Scientist: The target is a SnoaL-like domain-containing protein from Burkholderiales. The site covers several strands, with neighbouring loops and a helix near the C-terminus.

The target sequence is: MLSGRIIEQYFQALQTRDGSLAASLFAEEGAIDDFRGRHHAGRGAIAAFIGQVPTLELEFPCAHVAQANRITVYGNILYPGQPPILVRWVFTAENGLIGHLCNSRIELIPESIRNRKS

The starting design, a 73-residue minibinder, is: NIFSLLKRRLSEEEKEEYFEMFARFLREYGVSEDIIEQVRENIERAKNLEQLAIVFQLFLEAVEEEAEEAAAQ

Predicted starting complex, target first:
């Protein structure tokens, strides 16, 4: 089971680009699948990935649910000068740490429908 | 425009109506009261229809995942 504190620390590490902190929240063989489809396996790769993310702000949470070994969070990523990006984070537990994190970009209102009005 | 309707602030009465409707739907599918209480908490935080739609998508996905896991056992 994952604690909410570990999830909060993950998002703190993401916003500050603290790769070492982020990696420490994962199991030794833990992994991130990012929303570009890249797989970052192990604490070293996770630290490198988080240390290199662009400057961003987070707007949280739009919604979240906790189930047995999984926490799912929806929230917005705000990059400077860009509209908000809705992202889903799915955290799966492994021995009280994050065993796997899957990120997905979500479009609740398809871009084709939205652009019809502009 | 359609996007301004998605951003219109929901009243507490509207949120309660949405919760009752969605909770009834989820209970028909055997969803636990723990999950139902989490639905209530998420709807209470939603400010507009856009945020409420995110809540619905989250919980429908969670229910589908539970059903798939149960079927695999």
């Amino acid at each position: 089971m994952l604690s909410g504190r570990i999830i909060e620390q993950y998002f703190q590490a993401l916003q500050t680009r603290d790769g070492s902190l982020a990696a420490s929240l994962f199991a030794e063989e833990g992994a991130i699948d990012d929303f570009r489809g890249r797989h970052h396996a192990g604490r070293g790769a996770i630290a490198a990935f988080i240390g290199q993310v662009p400057t961003l702000e987070l707007e949280f949470p739009c919604a979240h649910v906790a189930q047995a070994n999984r926490i799912t969070v929806y929230g917005n990523i705000l990059y400077p000068g860009q509209p908000p990006i809705l992202v889903r984070w799915v955290f799966t537990a492994e021995n009280g740490l994050i065993g796997h994190l899957c990120n997905s970009r979500i479009e609740l209102i398809p871009e084709s429908i939205r652009n019809r009005k502009s | 425009n359609i996007f301004s309707l998605l951003k219109r602030r929901l009243s507490e009465e509207e949120k309660e109506e949405y919760f009752e409707m969605f909770a009834r739907f989820l209970r028909e599918y055997g969803v636990s009261e723990d999950i139902i209480e989490q639905v209530r908490e998420n709807i209470e935080r939603a400010k507009n229809l856009e945020q409420l739609a995110i809540v619905f998508q989250l919980f429908l996905e969670a229910v589908e995942e539970e059903a798939e896991e149960a079927a695999a056992q």

How do they meet?

Colleague: The binder's fourth helix lies across the strands, its third meets target residues Ala63 to Ala66, and its first reaches target Ile109 and Arg114. All structures and binding changes here are computed predictions, not measurements.

Scientist: Does the L58E variant bind less well than the parent, meaning the best design so far?

Colleague: Yes, it is predicted to bind far less well. Binder Leu58, on helix 4, rests against target Ala63, His64, Val65, Thr72 and Tyr74. With glutamate there is no reliable pose, probably because burying a charge in this largely nonpolar patch is costly.

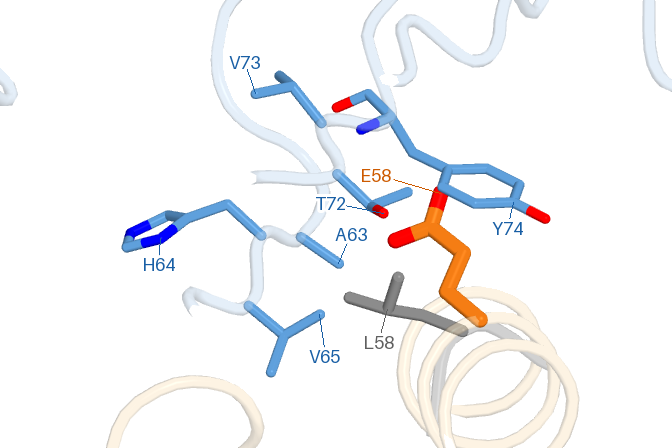
L58E overlaid on the parent's pose, with the old side chain gray, the new one orange and target residues, including Val65 and Tyr74, blue. Throughout, dashed lines are the polar contacts of just the one model drawn; the description keeps to bonds found in a majority of the models.

Scientist: Would E61Q be worth keeping?

Colleague: Not especially; predicted binding barely changes, so the parent stays. Binder Glu61 hydrogen-bonds to target Tyr74 and forms a salt bridge with Arg88. Neutral glutamine only leans on that arginine, but binder Glu65 takes over the bridge and binder Gln57 settles against the tyrosine, which may compensate.

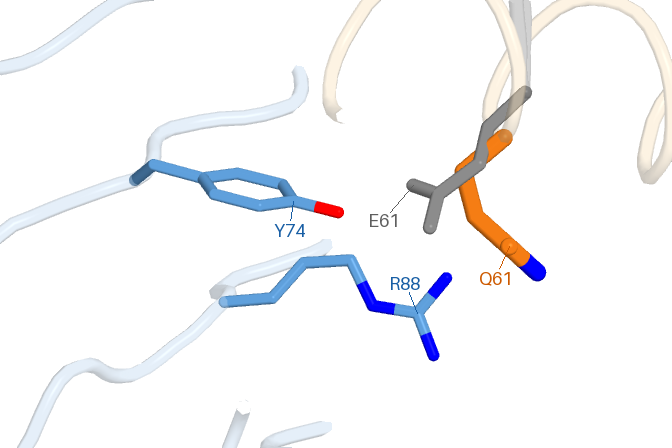
E61Q beside target Tyr74 and Arg88.

Scientist: Is Q38N bad news for binding?

Colleague: Yes, very bad news in the prediction. Binder Gln38, on helix 3, hydrogen-bonds to the backbone of target Ala66, whereas the variant cannot be placed with confidence. Asparagine has the same amide but is one carbon shorter, so it probably cannot reach.

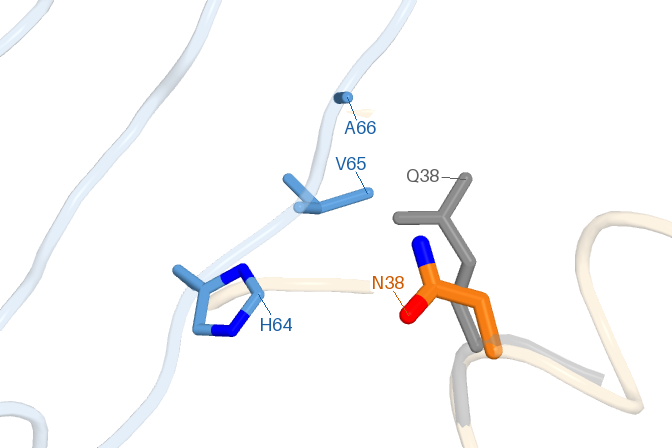
Q38N overlaid on the parent's pose, near target His64, Val65 and Ala66.

Scientist: Is the F59Y variant expected to keep, gain or lose binding?

Colleague: It is expected to lose a great deal. Binder Phe59 sits against target Val65, and tyrosine leaves the docking uncertain. Its added hydroxyl may crowd the contact or be buried without a partner.

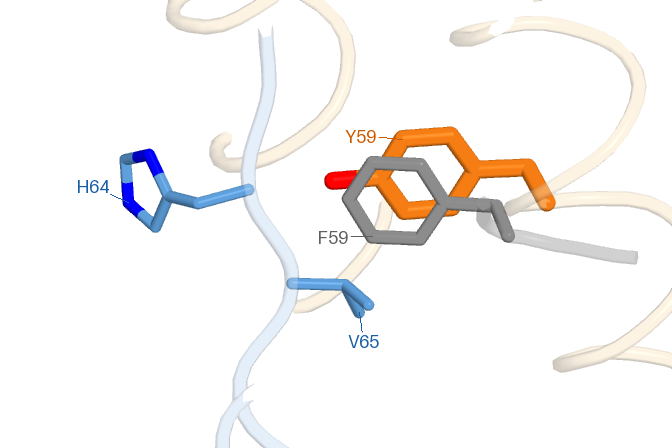
F59Y beside target His64 and Val65.

Scientist: Does the N42L variant still hold onto the target as well as before?

Colleague: No, its modelled hold is much weaker. Binder Asn42 touches target Ala63 and hydrogen-bonds to the backbone of His64. Leucine is similar in size but cannot make that bond, which may be why no dependable pose emerges.

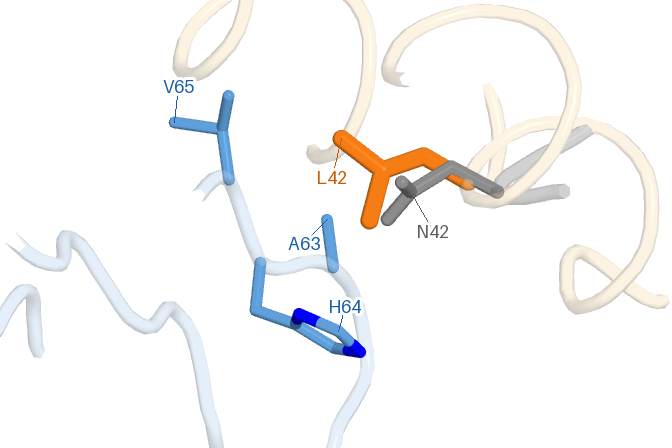
N42L overlaid on the parent's pose, near target Ala63, His64 and Val65.

Scientist: Does L58F bind less well than the parent?

Colleague: Yes, far less well, by prediction. Leucine's contacts with the target patch around Val65 and Tyr74 give way to an uncertain placement. Phenylalanine is also hydrophobic, so the likely trouble is fitting a larger, rigid ring against the strands.

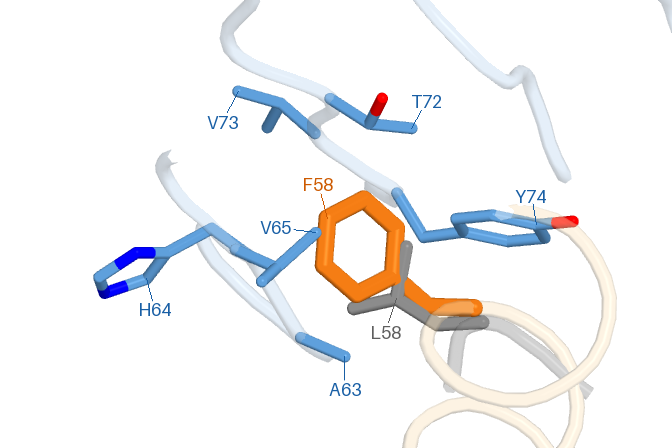
L58F overlaid on the parent's pose, with target residues including Val65, Thr72 and Tyr74.

Scientist: If A62S were adopted, would it help binding?

Colleague: No, computed binding declines. Binder Ala62 only grazes target Val65 and Gln67, yet the serine variant has no convincing pose. Such light contacts explain little; serine's weaker preference for helices may contribute.

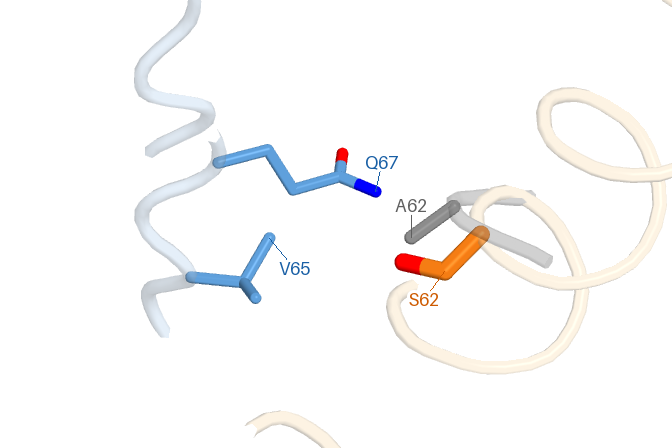
A62S beside target Val65 and Gln67.

Scientist: Is N42Y bad news for the binder?

Colleague: Yes, predicted binding falls sharply. Where asparagine bonds to the backbone of target His64, tyrosine yields no trustworthy arrangement. Its hydroxyl can hydrogen-bond, but sits much farther out. Together with N42L, this suggests the position needs a polar group at short reach.

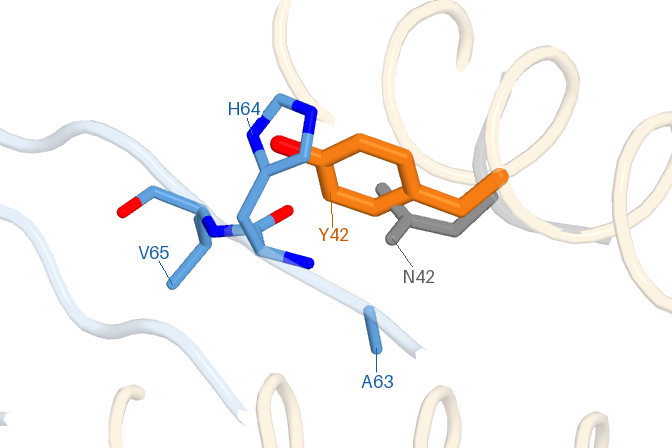
N42Y overlaid on the parent's pose, near target Ala63, His64 and Val65.

Scientist: Should I expect I54W to keep, gain or lose binding?

Colleague: Expect a large loss. Binder Ile54 nestles among target Cys62, Tyr74, Leu86 and Leu108. With tryptophan the complex is poorly defined, presumably because the double ring is too big for this hydrophobic pocket.

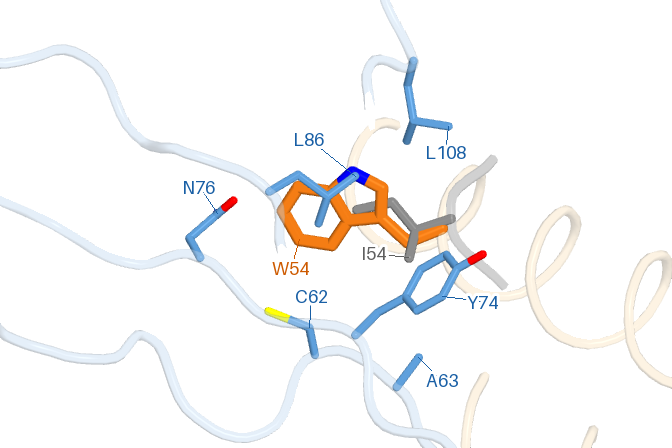
I54W among target residues including Cys62, Tyr74, Leu86 and Leu108.

Scientist: Does the E65T variant hold on as well as before?

Colleague: Yes, and it is predicted to hold better, so it becomes the parent. Binder Glu65 forms a salt bridge with target Arg70, while threonine only brushes Gln67 and Arg70. Elsewhere, binder Gln57 gains contact with target Tyr74, but that also happens in E61Q without benefit, so the contacts leave the gain unexplained. The bridge may be dispensable because binder Glu69 pairs with the same arginine.

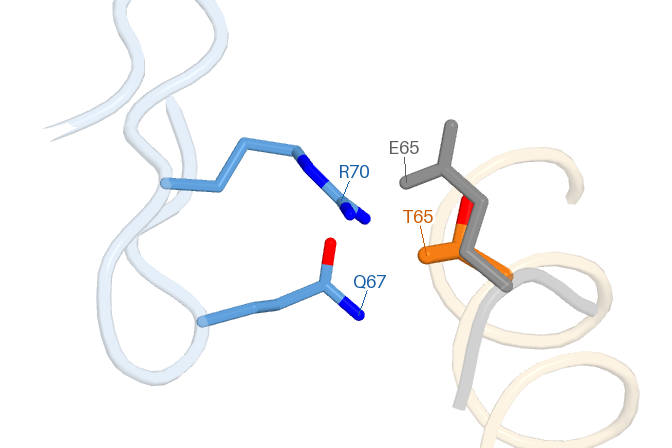
E65T beside target Gln67 and Arg70.

Scientist: Does L58A bind less well than this new parent?

Colleague: No, it is predicted to bind far better, and E65T+L58A becomes the parent. Of leucine's target contacts, alanine keeps only Tyr74. Binder Gln38 shifts its packing from target Val65 to Ala66, and binder Glu61 comes to lie against target Arg88. Meanwhile, binder Asn42 loses contact with target Ala63, and binder Arg45 loses its hydrogen bond to target His64.

A small side chain may let helix 4 seat better against the strands. That would fit the results for glutamate and phenylalanine too, and suggests that leucine, for all its contacts, is somewhat in the way.

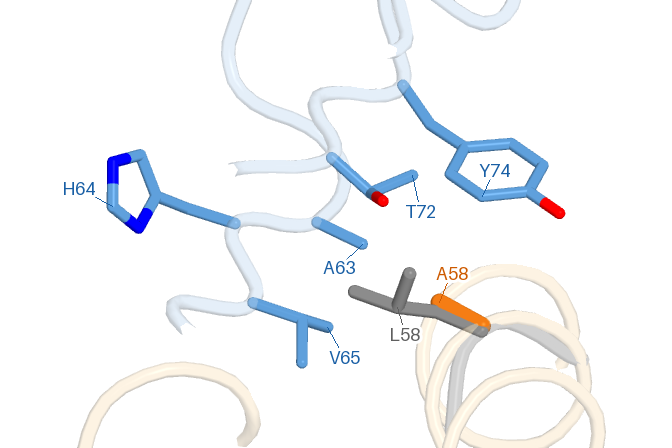
L58A facing target Ala63, His64, Val65, Thr72 and Tyr74.

Scientist: Would R45Q be worth adopting?

Colleague: No, modelled binding declines. In this parent, binder Arg45 just skims target Pro61 and His64, and glutamine skims only Pro61. Arginine's length or charge may matter more than those faint contacts imply.

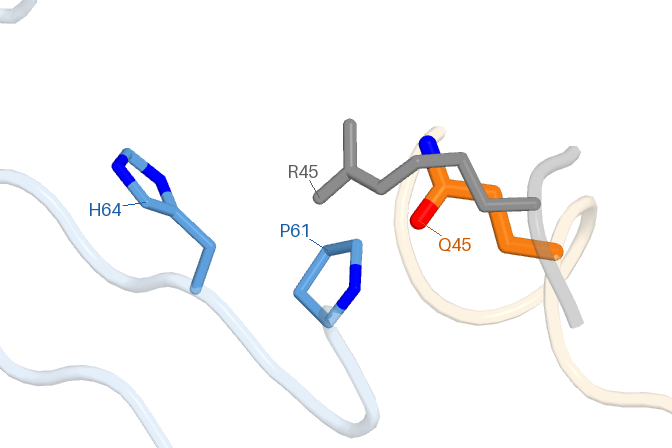
R45Q near target Pro61 and His64.

Scientist: Is the I2L substitution bad news?

Colleague: Neither good nor bad in the prediction, so the parent stays. Binder Ile2, on helix 1, has no consistent target contact, and leucine only grazes target Pro110. Exchanging similar side chains at the rim plausibly changes little.

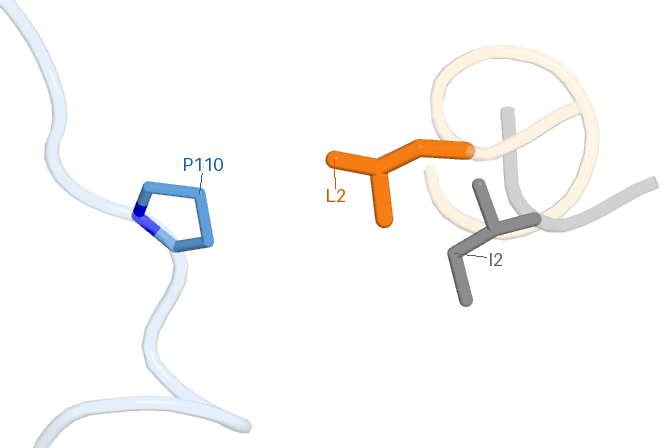
I2L near target Pro110, with the parent overlaid on the variant's pose.

Scientist: Is R45S likely to keep, gain or lose binding?

Colleague: It is predicted to lose heavily. Arginine's light touch on target Pro61 and His64 gives way to an unresolved pose. Serine is shorter than glutamine and fares worse, hinting that reach matters, though the contacts don't explain so large a loss.

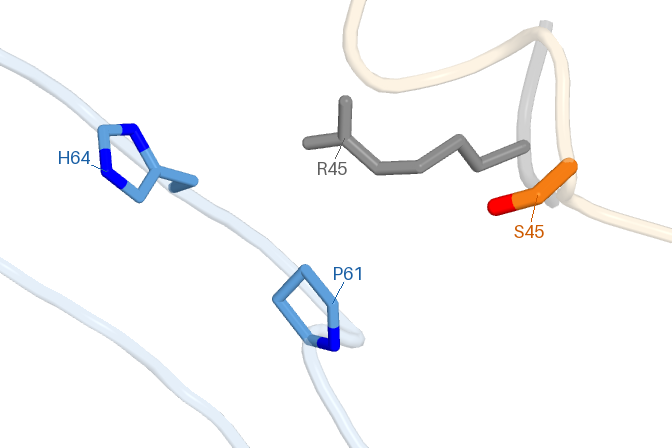
R45S overlaid on the parent's pose, near target Pro61 and His64.

Scientist: Does the F3E variant hold onto the target as well as the parent?

Colleague: Yes, and better in the prediction, so the substitution is carried forward. Binder Phe3 lies against target Arg114 in the starting design but has no stable contact in the parent. Glutamate forms a salt bridge with that arginine, and so now does binder Glu50. Binder Ile2 and Leu6 also settle onto target Ile113 and Ile109, respectively. The charge pairing probably helps anchor helix 1.

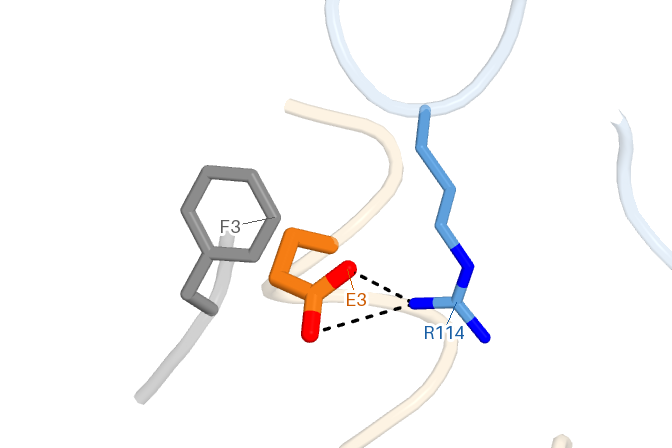
F3E beside target Arg114.

Scientist: Does A62G bind less well than that parent?

Colleague: Yes, its computed binding is far weaker, so alanine stays. The backbone of binder Ala62 hydrogen-bonds to target Gln67 in this parent, while glycine makes no lasting contact. Glycine could form the same bond, so its flexibility may be loosening helix 4. Like serine, it favors helices less than alanine does.

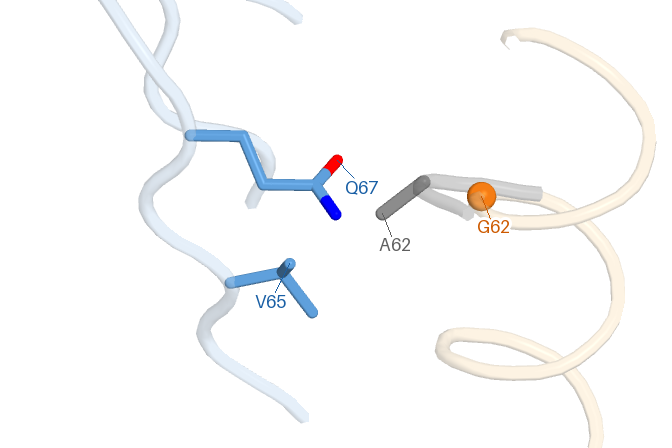
A62G beside target Val65 and Gln67.

Scientist: Which design comes out best overall?

Colleague: F3E+L58A+E65T, which has a confidently modelled interface and is predicted to bind far better than the start.

Its sequence is: NIESLLKRRLSEEEKEEYFEMFARFLREYGVSEDIIEQVRENIERAKNLEQLAIVFQAFLEAVETEAEEAAAQ

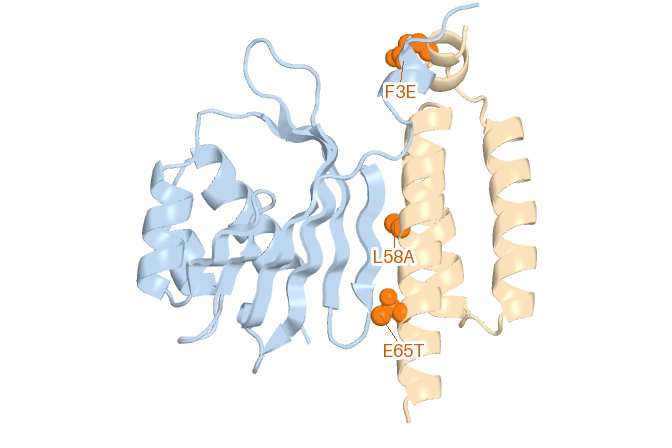
The final complex, with the target pale blue, the binder pale orange and the side chains changed by F3E+L58A+E65T as orange spheres.

Scientist: So what does this target want from a binder?

Colleague: On binder helix 4, the predictions favor closely fitted nonpolar side chains: Ile54 in the pocket by target Leu86, Phe59 on target Val65, a small Ala58 against target Tyr74 and a helix-supporting Ala62. On helix 3, they favor amides of the proper length, Gln38 and Asn42, for bonding to the target's backbone, along with the long Arg45.

Around that core, acidic binder residues meet the target's arginines: Glu3 and Glu50 at Arg114, Glu61 at Arg88 and Glu69 at Arg70. Not every salt bridge is needed, since binder position 61 tolerates glutamine and 65 does better as threonine.

In the binder, the predictions argue against large rings at 54 or 58, a negative charge at 58, tyrosine at 59, leucine or tyrosine at 42, shorter side chains at 38 or 45, and serine or glycine at 62.